The target is an RNA polymerase sigma-70 factor from Rhodospirillales, a member of the protein family that helps bacterial RNA polymerase find its promoters. Every structure and outcome here is computed, not measured: the effect of each change is inferred from how a structure-prediction model rates the interface.

Target sequence: MQSGTPETDAALLRRIKAGDAAATALLVDQYLDRIVSYAFRMLSDRAEAEDVAQDTFIRLWRNLDKWRAEAPLIHWLHRVAYNLCIDRLRKKKPVSLEVTGEPADPFQNPAAALLGVELSEAVRAAIEELPDRQRAAIVFVHQEGMGNIETAAIMEISVEAVESLLSRGRRALRKSLAALRPELEGEI

The starting design is a small binder of two helices joined by a run of aspartates.

Starting binder sequence: QKISEEYKKAKQKLMEEASKLIKLYGEVIDDDDDDDDDDDEIDELESKLRQYFQLILQLQRLFYRLR

Predicted structure:
Amino acid sequence: MQSGTPETDAALLRRIKAGDAAATALLVDQYLDRIVSYAFRMLSDRAEAEDVAQDTFIRLWRNLDKWRAEAPLIHWLHRVAYNLCIDRLRKKKPVSLEVTGEPADPFQNPAAALLGVELSEAVRAAIEELPDRQRAAIVFVHQEGMGNIETAAIMEISVEAVESLLSRGRRALRKSLAALRPELEGEI
Amino acid sequence: QKISEEYKKAKQKLMEEASKLIKLYGEVIDDDDDDDDDDDEIDELESKLRQYFQLILQLQRLFYRLR
Repeated sequence: MQSGTPETDAALLRRIKAGDAAATALLVDQYLDRIVSYAFRMLSDRAEAEDVAQDTFIRLWRNLDKWRAEAPLIHWLHRVAYNLCIDRLRKKKPVSLEVTGEPADPFQNPAAALLGVELSEAVRAAIEELPDRQRAAIVFVHQEGMGNIETAAIMEISVEAVESLLSRGRRALRKSLAALRPELEGEI
Repeated sequence: QKISEEYKKAKQKLMEEASKLIKLYGEVIDDDDDDDDDDDEIDELESKLRQYFQLILQLQRLFYRLR
């Protein structure tokens, strides 16, 4: 399906503003799960992730006239969701959010990680243990398929900083997965 | 697939109601005369939109568990 271009997104938003329920359903079908999944990977809490997704879409509805078809809508949605996630993470911590934290061992139960679904949970848990900015960069680039330039714009940092966050995040993930499943480091 | 059909019907109804609220929300925002009554209307509409989107998320979770 070739949905998710700036042009198709603009057409959907015009229909939604006019009250077109089919357009609303298409947009929700196309983007809601992606935003919930992004927020869940950032927050590790389903209820909070759903709250972030709801707030993100409320922001969209408030700004239907302001959105510009310069990039796919999913990028704008991710920027809103990212900022909401960071705000929530800052409220949970009494100190600076981006101090280098030692990731906890995210895979304390290796016996449960033998199936493809359980392997996906192991990767998710490893991502959850990353420092917040490393996690955000990893999720944007490797889970959402964004380029480094787009990721940098969303996170309001330089492309070089994104590259540094990705390098550190990838290294941490590699170590976490290797400790849990040595055969995952072998050749596939 | 009786569950799949019931899911589609429920989802369609939620989308119809949400779409009406989205249109009304845009009209209230566009009719911006900056008094306090408009703020209360905006807050109530946002609360209803959140409620419908919460129901959509709950419906999706139920559908995936019953498949």

In the predicted complex, both binder helices lie against a mostly helical surface of the target. Helix 1 of the binder runs past the target's G19–D20 loop. Its M15 sits on T24, A25 and V28 of the target, S19 hydrogen-bonds to the backbone of G19 and A21, and Y25 reaches W61 and R62. Helix 2 places L49, F53 and L57 against greasy target side chains, while E46, R50 and R61 pair with the target charges R62, D55 and E50. Each step below mutates the reference, meaning the best design so far, and the reference changes only when a variant is predicted to beat it.

### Step 1: E46R

E46, on helix 2 of the binder, rests on the target's I58 and forms a salt bridge with its R62. The mutation swaps this negative side chain for a positive one. Quick pass on E46R: it seems to hurt binding, according to the prediction, so the reference stays. The model finds no reliable placement for R46. The likely reason is charge, since an arginine here would repel R62 instead of attracting it.

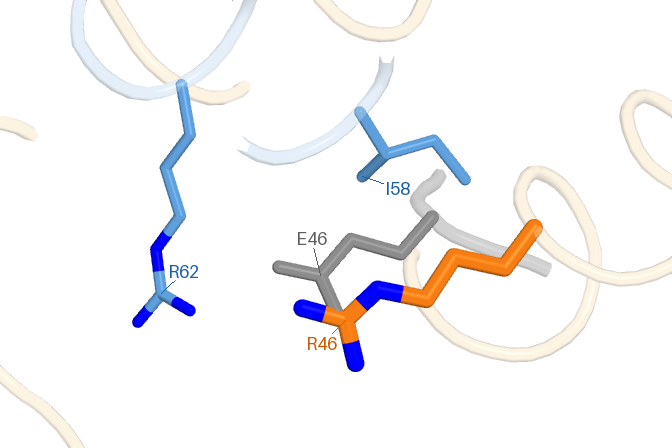
E46R in close-up, with the old side chain in gray, the new one in orange and the target's I58 and R62 in blue. Throughout, dashed lines are the polar contacts of just the one model drawn; the discussion ignores those that don't recur across predictions.

### Step 2: K23E and Y64V

K23, on helix 1, lies against A18 and G19 of the target. Y64, near the end of helix 2, has no steady target contact. Binding to the target under K23E and Y64V together is predicted to be severely impaired, and the reference stays. Neither new side chain is placed with confidence. Glutamate is shorter than lysine and may cover A18 and G19 less well, but with two mutations made at once, the loss can't be assigned to either.

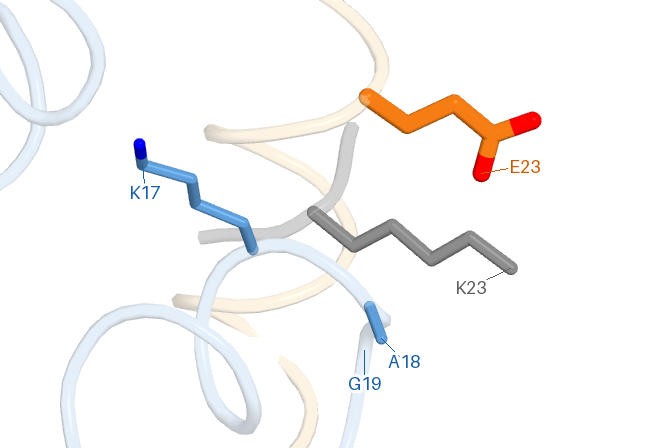
K23E in close-up, with the target's K17, A18 and G19.

### Step 3: M15I and I29L

M15 sits on the target's T24, A25 and V28, and I29, at the end of helix 1, rests on R62. The binder bearing M15I and I29L is predicted to underperform the reference, which is kept. I15 holds T24 and A25 and adds A21, but loses V28, while L29 has only weak contact with R62 and D65. S19 also loses its hydrogen bonds to the backbone of G19 and A21. Those losses may outweigh the few greasy contacts gained elsewhere, though the pair doesn't show which mutation is responsible.

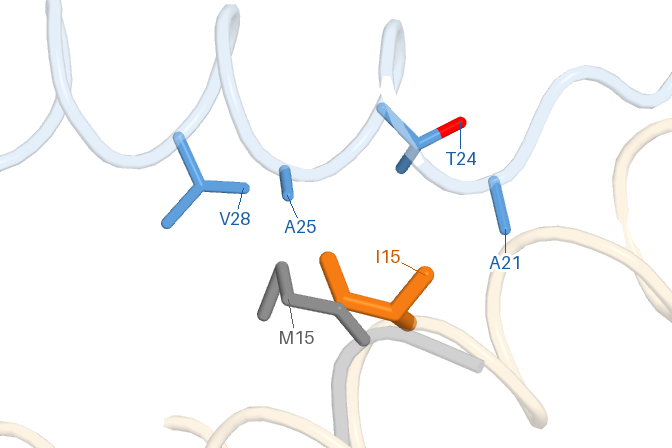
M15I in close-up, with the target's A21, T24, A25 and V28.

### Step 4: K11P

K11, on helix 1, forms a salt bridge with the target's D29. If K11P goes ahead, the reference is expected to remain the better binder of the target, so it stays. P11 makes no steady contact. Proline carries no charge to offer D29, and it also fits poorly inside a helix; either could explain the drop.

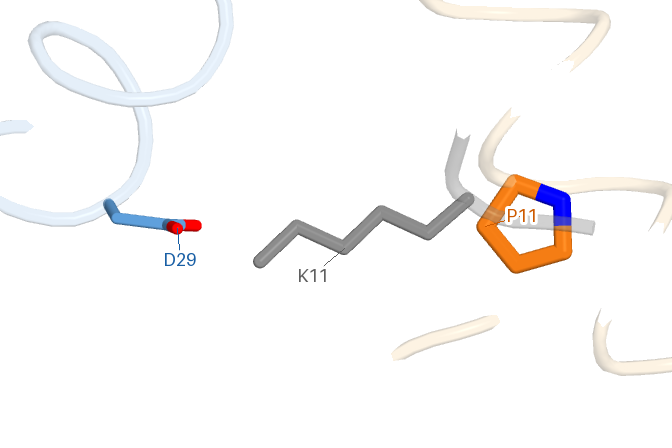
K11P in close-up, with the target's D29.

### Step 5: R50V

R50, on helix 2, forms a salt bridge with the target's D55 and lies along I58. The predicted affinity of the R50V variant, set against the reference, comes out behind, and the reference stays. V50 has no dependable position in the model. Valine is short and uncharged, so it probably can't replace the attraction to D55.

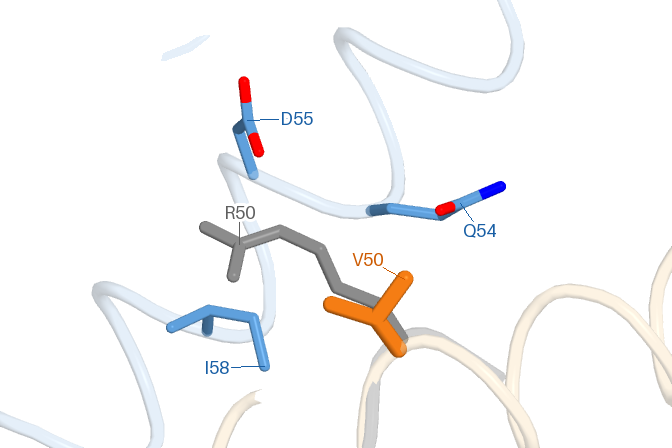
R50V in close-up, with the target's Q54, D55 and I58.

### Step 6: Y64R

This step returns to Y64, which has no steady contact with the target. Quick pass on Y64R: it seems to help binding in the prediction, and the variant becomes the new reference. R64 now forms a salt bridge with the target's D33. A long, positive side chain near an acid is a plausible source of the gain.

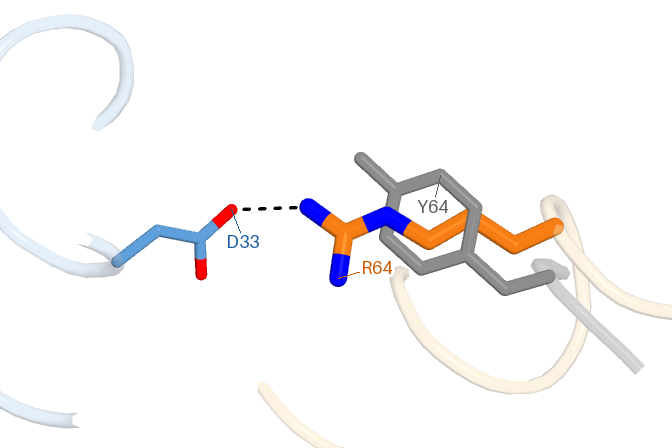
Y64R in close-up, with the target's D33.

### Step 7: E41R and Y52K

E41 opens helix 2 and Y52 lies further along it; neither has a steady target contact. Binding to the target under E41R and Y52K is predicted to be improved, and the double mutant becomes the reference. R41 and K52 make no steady contacts either, so the contacts don't explain the result. Added positive charge may suit a target site with many acids, but that is a guess, and the two mutations can't be separated.

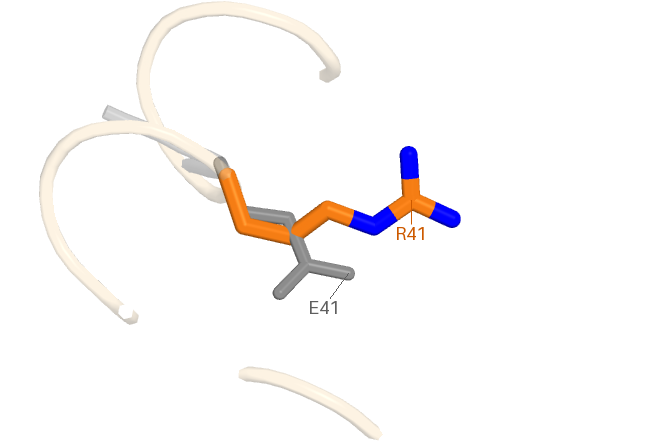
E41R in close-up, where no target residue is close enough to be drawn.

### Step 8: I22V and R50H

I22, on helix 1, packs against the target's I16 and W61. R50 still pairs with D55 and touches I58. The binder bearing I22V and R50H is predicted to fall far short of the reference, which stays. V22 keeps W61 but loses I16. H50 touches Q54 and I58 and hydrogen-bonds to D55, and the whole pose shifts. Both new side chains are smaller, which may loosen the fit, but their shares of the loss are unknown.

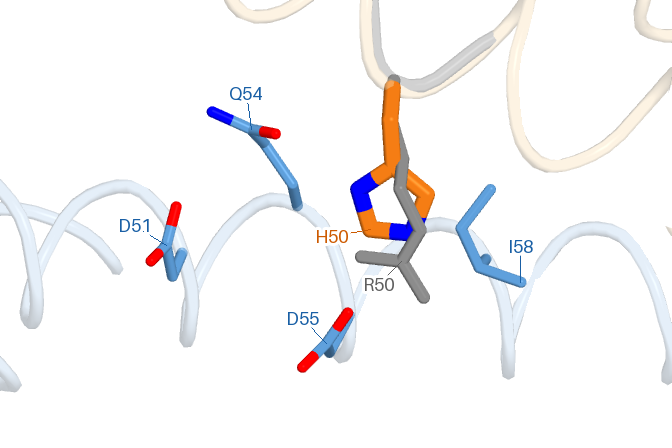
R50H in close-up, with the target's D51, Q54, D55 and I58.

### Step 9: L49Y

L49, on helix 2, packs on the target's I58. If L49Y goes ahead, the reference is expected to be much the better binder of the target, so it stays. Y49 actually gains contacts, touching I58 and W61 and hydrogen-bonding to W61. Meanwhile the binder's F53 leaves V28 and W61 for L32, Q54 and F57. The bulkier tyrosine probably crowds F53 out of its place.

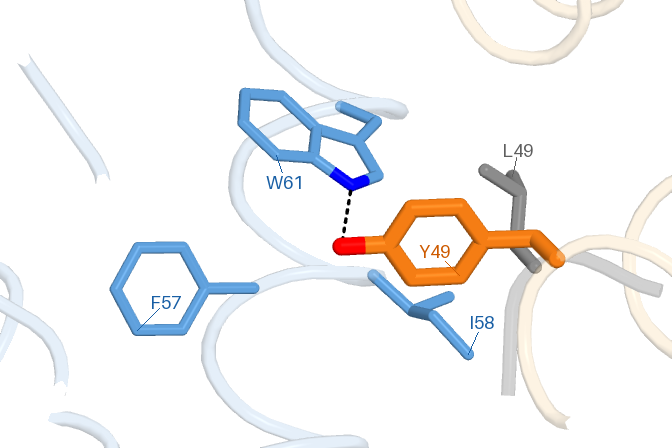
L49Y in close-up, with the target's F57, I58 and W61.

### Step 10: M15K

M15 again starts on the target's T24, A25 and V28. The predicted affinity of the M15K variant, set against the reference, comes out behind, and the reference stays. K15 forms a salt bridge with D29 but keeps only A25 from the old greasy contacts. S19 picks up T24, and F53 picks up L32. A charged side chain seems a poor trade in this largely nonpolar spot, even with an acid in reach.

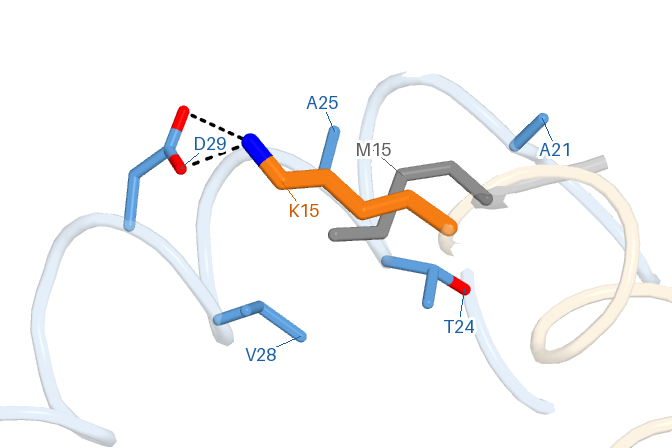
M15K in close-up, with the target's A21, T24, A25, V28 and D29.

### Step 11: L57V

L57, on helix 2, packs on the target's L32 and E50. Quick pass on L57V: it seems to hurt binding, by the model's estimate, and the reference stays. V57 touches the same two residues, and F53 adds F57. The contacts therefore say little, although valine is smaller and may fill the space less completely.

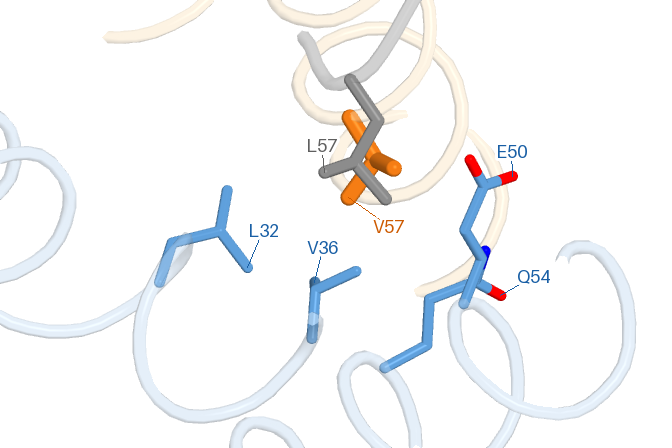
L57V in close-up, with the target's L32, V36, E50 and Q54.

### Step 12: R61H

R61, on helix 2, forms a salt bridge with the target's E50. Binding to the target under R61H is predicted to be about preserved, and with no gain the reference stays. H61 gives up E50 and has only a faint contact with R46. Histidine is mostly uncharged, so it may lose the attraction to E50 while easing repulsion from R46.

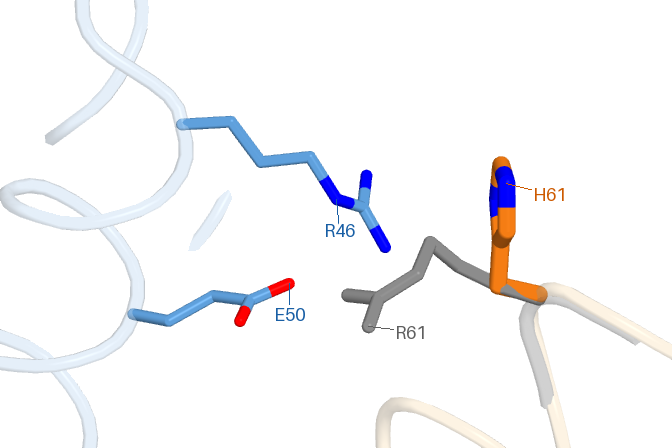
R61H in close-up, with the target's R46 and E50.

### Step 13: Y25K

Y25, on helix 1, packs on the target's W61 and R62 and hydrogen-bonds to R62. The binder bearing Y25K is predicted to underperform the reference by a wide margin, so the reference stays. The model can't place K25 reliably. Lysine has no aromatic ring to set against W61, and its positive charge is unwelcome beside R62.

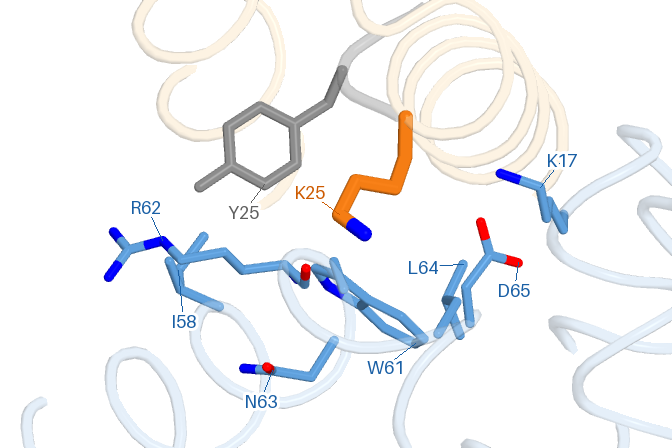
Y25K laid onto the earlier design's pose, with the target's K17, I58, W61, R62, N63, L64 and D65.

### Step 14: Q60Y

Q60, on helix 2, has only slight contact with the target's L32 and D33. If Q60Y goes ahead, the reference is expected to be roughly matched as a binder of the target, and it stays. Y60 packs on V28 and L32 and hydrogen-bonds to D29, while F53 adds F57. These extra contacts would suggest a gain, and nothing in them explains why none is predicted.

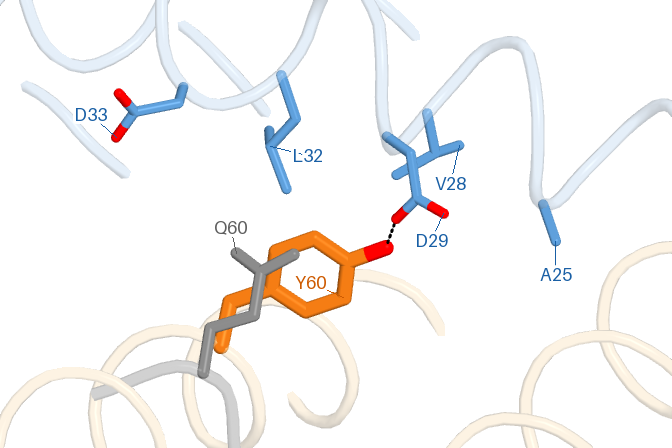
Q60Y in close-up, with the target's A25, V28, D29, L32 and D33.

### Step 15: E46I

E46 still rests on the target's I58 and pairs with R62. The predicted affinity of the E46I variant, set against the reference, comes out far behind, and the reference stays. I46 touches both residues, but Y25 loses W61 and I29 loses R62, with only an F53 contact to F57 gained. Isoleucine can't answer the charge on R62, which probably contributes.

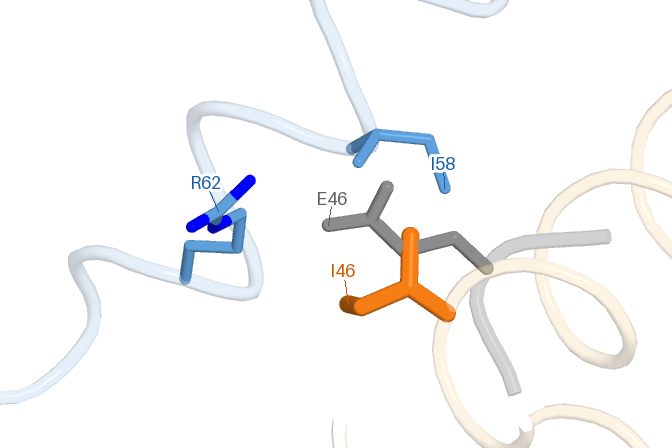
E46I in close-up, with the target's I58 and R62.

### Step 16: M15I

M15I, seen earlier beside I29L, is now made alone on a reference that has since changed. M15 packs on the target's T24, A25 and V28. Quick pass on M15I: it seems to help binding in the prediction, and the variant becomes the reference. I15 keeps all three contacts, and Q60 gains a hydrogen bond to D33. Isoleucine stays greasy in a nonpolar spot, but the contacts only partly account for the gain. The result casts some suspicion on I29L in the earlier pair without proving it.

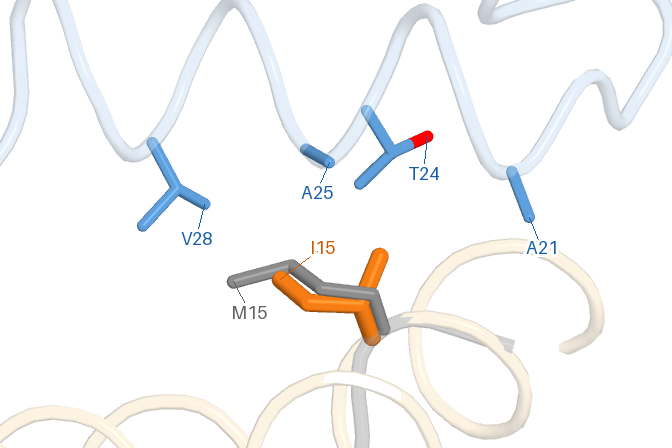
M15I in close-up, with the target's A21, T24, A25 and V28.

### Step 17: I22F and I56F

I22 packs on the target's I16 and W61, and I56, on helix 2, makes slight contact with V28 and L32. Binding to the target under I22F and I56F is predicted to be badly impaired, so the reference stays. Neither phenylalanine is placed with confidence. Both are larger than isoleucine and may not fit, though the pair doesn't show which does the harm.

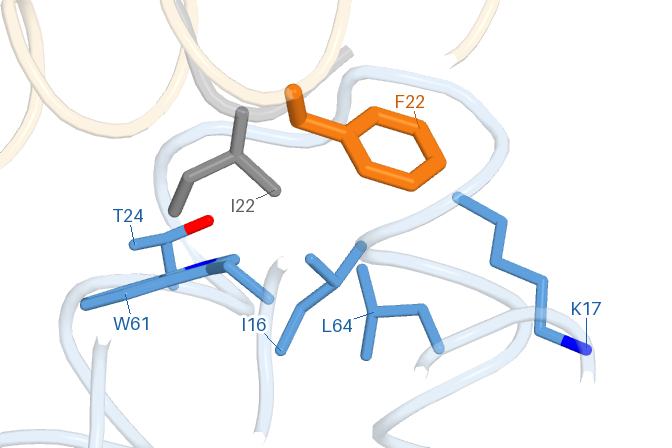
I22F in close-up, with the target's I16, K17, T24, W61 and L64.

### The final design

The best design overall is the reference left by step 16. It carries M15I, E41R, Y52K and Y64R, and is predicted to be far better than the start.

Final binder sequence: QKISEEYKKAKQKLIEEASKLIKLYGEVIDDDDDDDDDDDRIDELESKLRQKFQLILQLQRLFRRLR

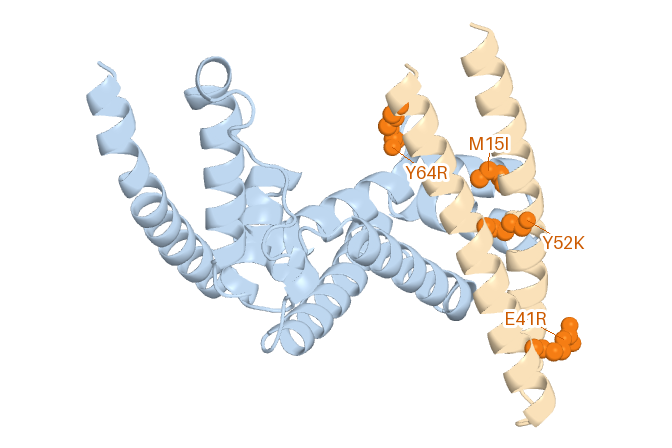
The whole final complex, with the target in pale blue, the binder in pale orange and the side chains that differ from the start as orange spheres.

### What this target wants from a binder

The predictions favor a greasy core flanked by matched charges. On helix 1, position 15 wants a nonpolar side chain against the target's T24, A25 and V28: isoleucine alone beats methionine, and lysine does worse. Position 25 wants tyrosine beside W61 and R62, at least over lysine. On helix 2, leucine is preferred at 49 and 57 to the tyrosine and valine tried there.

Charges should oppose their partners. The predictions favor lysine at 11 facing D29, arginine at 50 facing D55, arginine at 64 facing D33, and glutamate at 46 facing R62, where both a positive and a greasy replacement lose. Positions 60 and 61 look more tolerant.

Some lessons stay tentative. Changes at 22, 23, 29 and 56 lose only as parts of pairs, so keeping the original residues is the cautious choice. The gain from E41R and Y52K is likewise shared and unexplained by contacts. What to avoid is clearer: like charges facing each other, proline at position 11, and bulk that displaces F53. A new contact is no guarantee either, since L49Y and M15K each gain one and are still predicted to bind less well.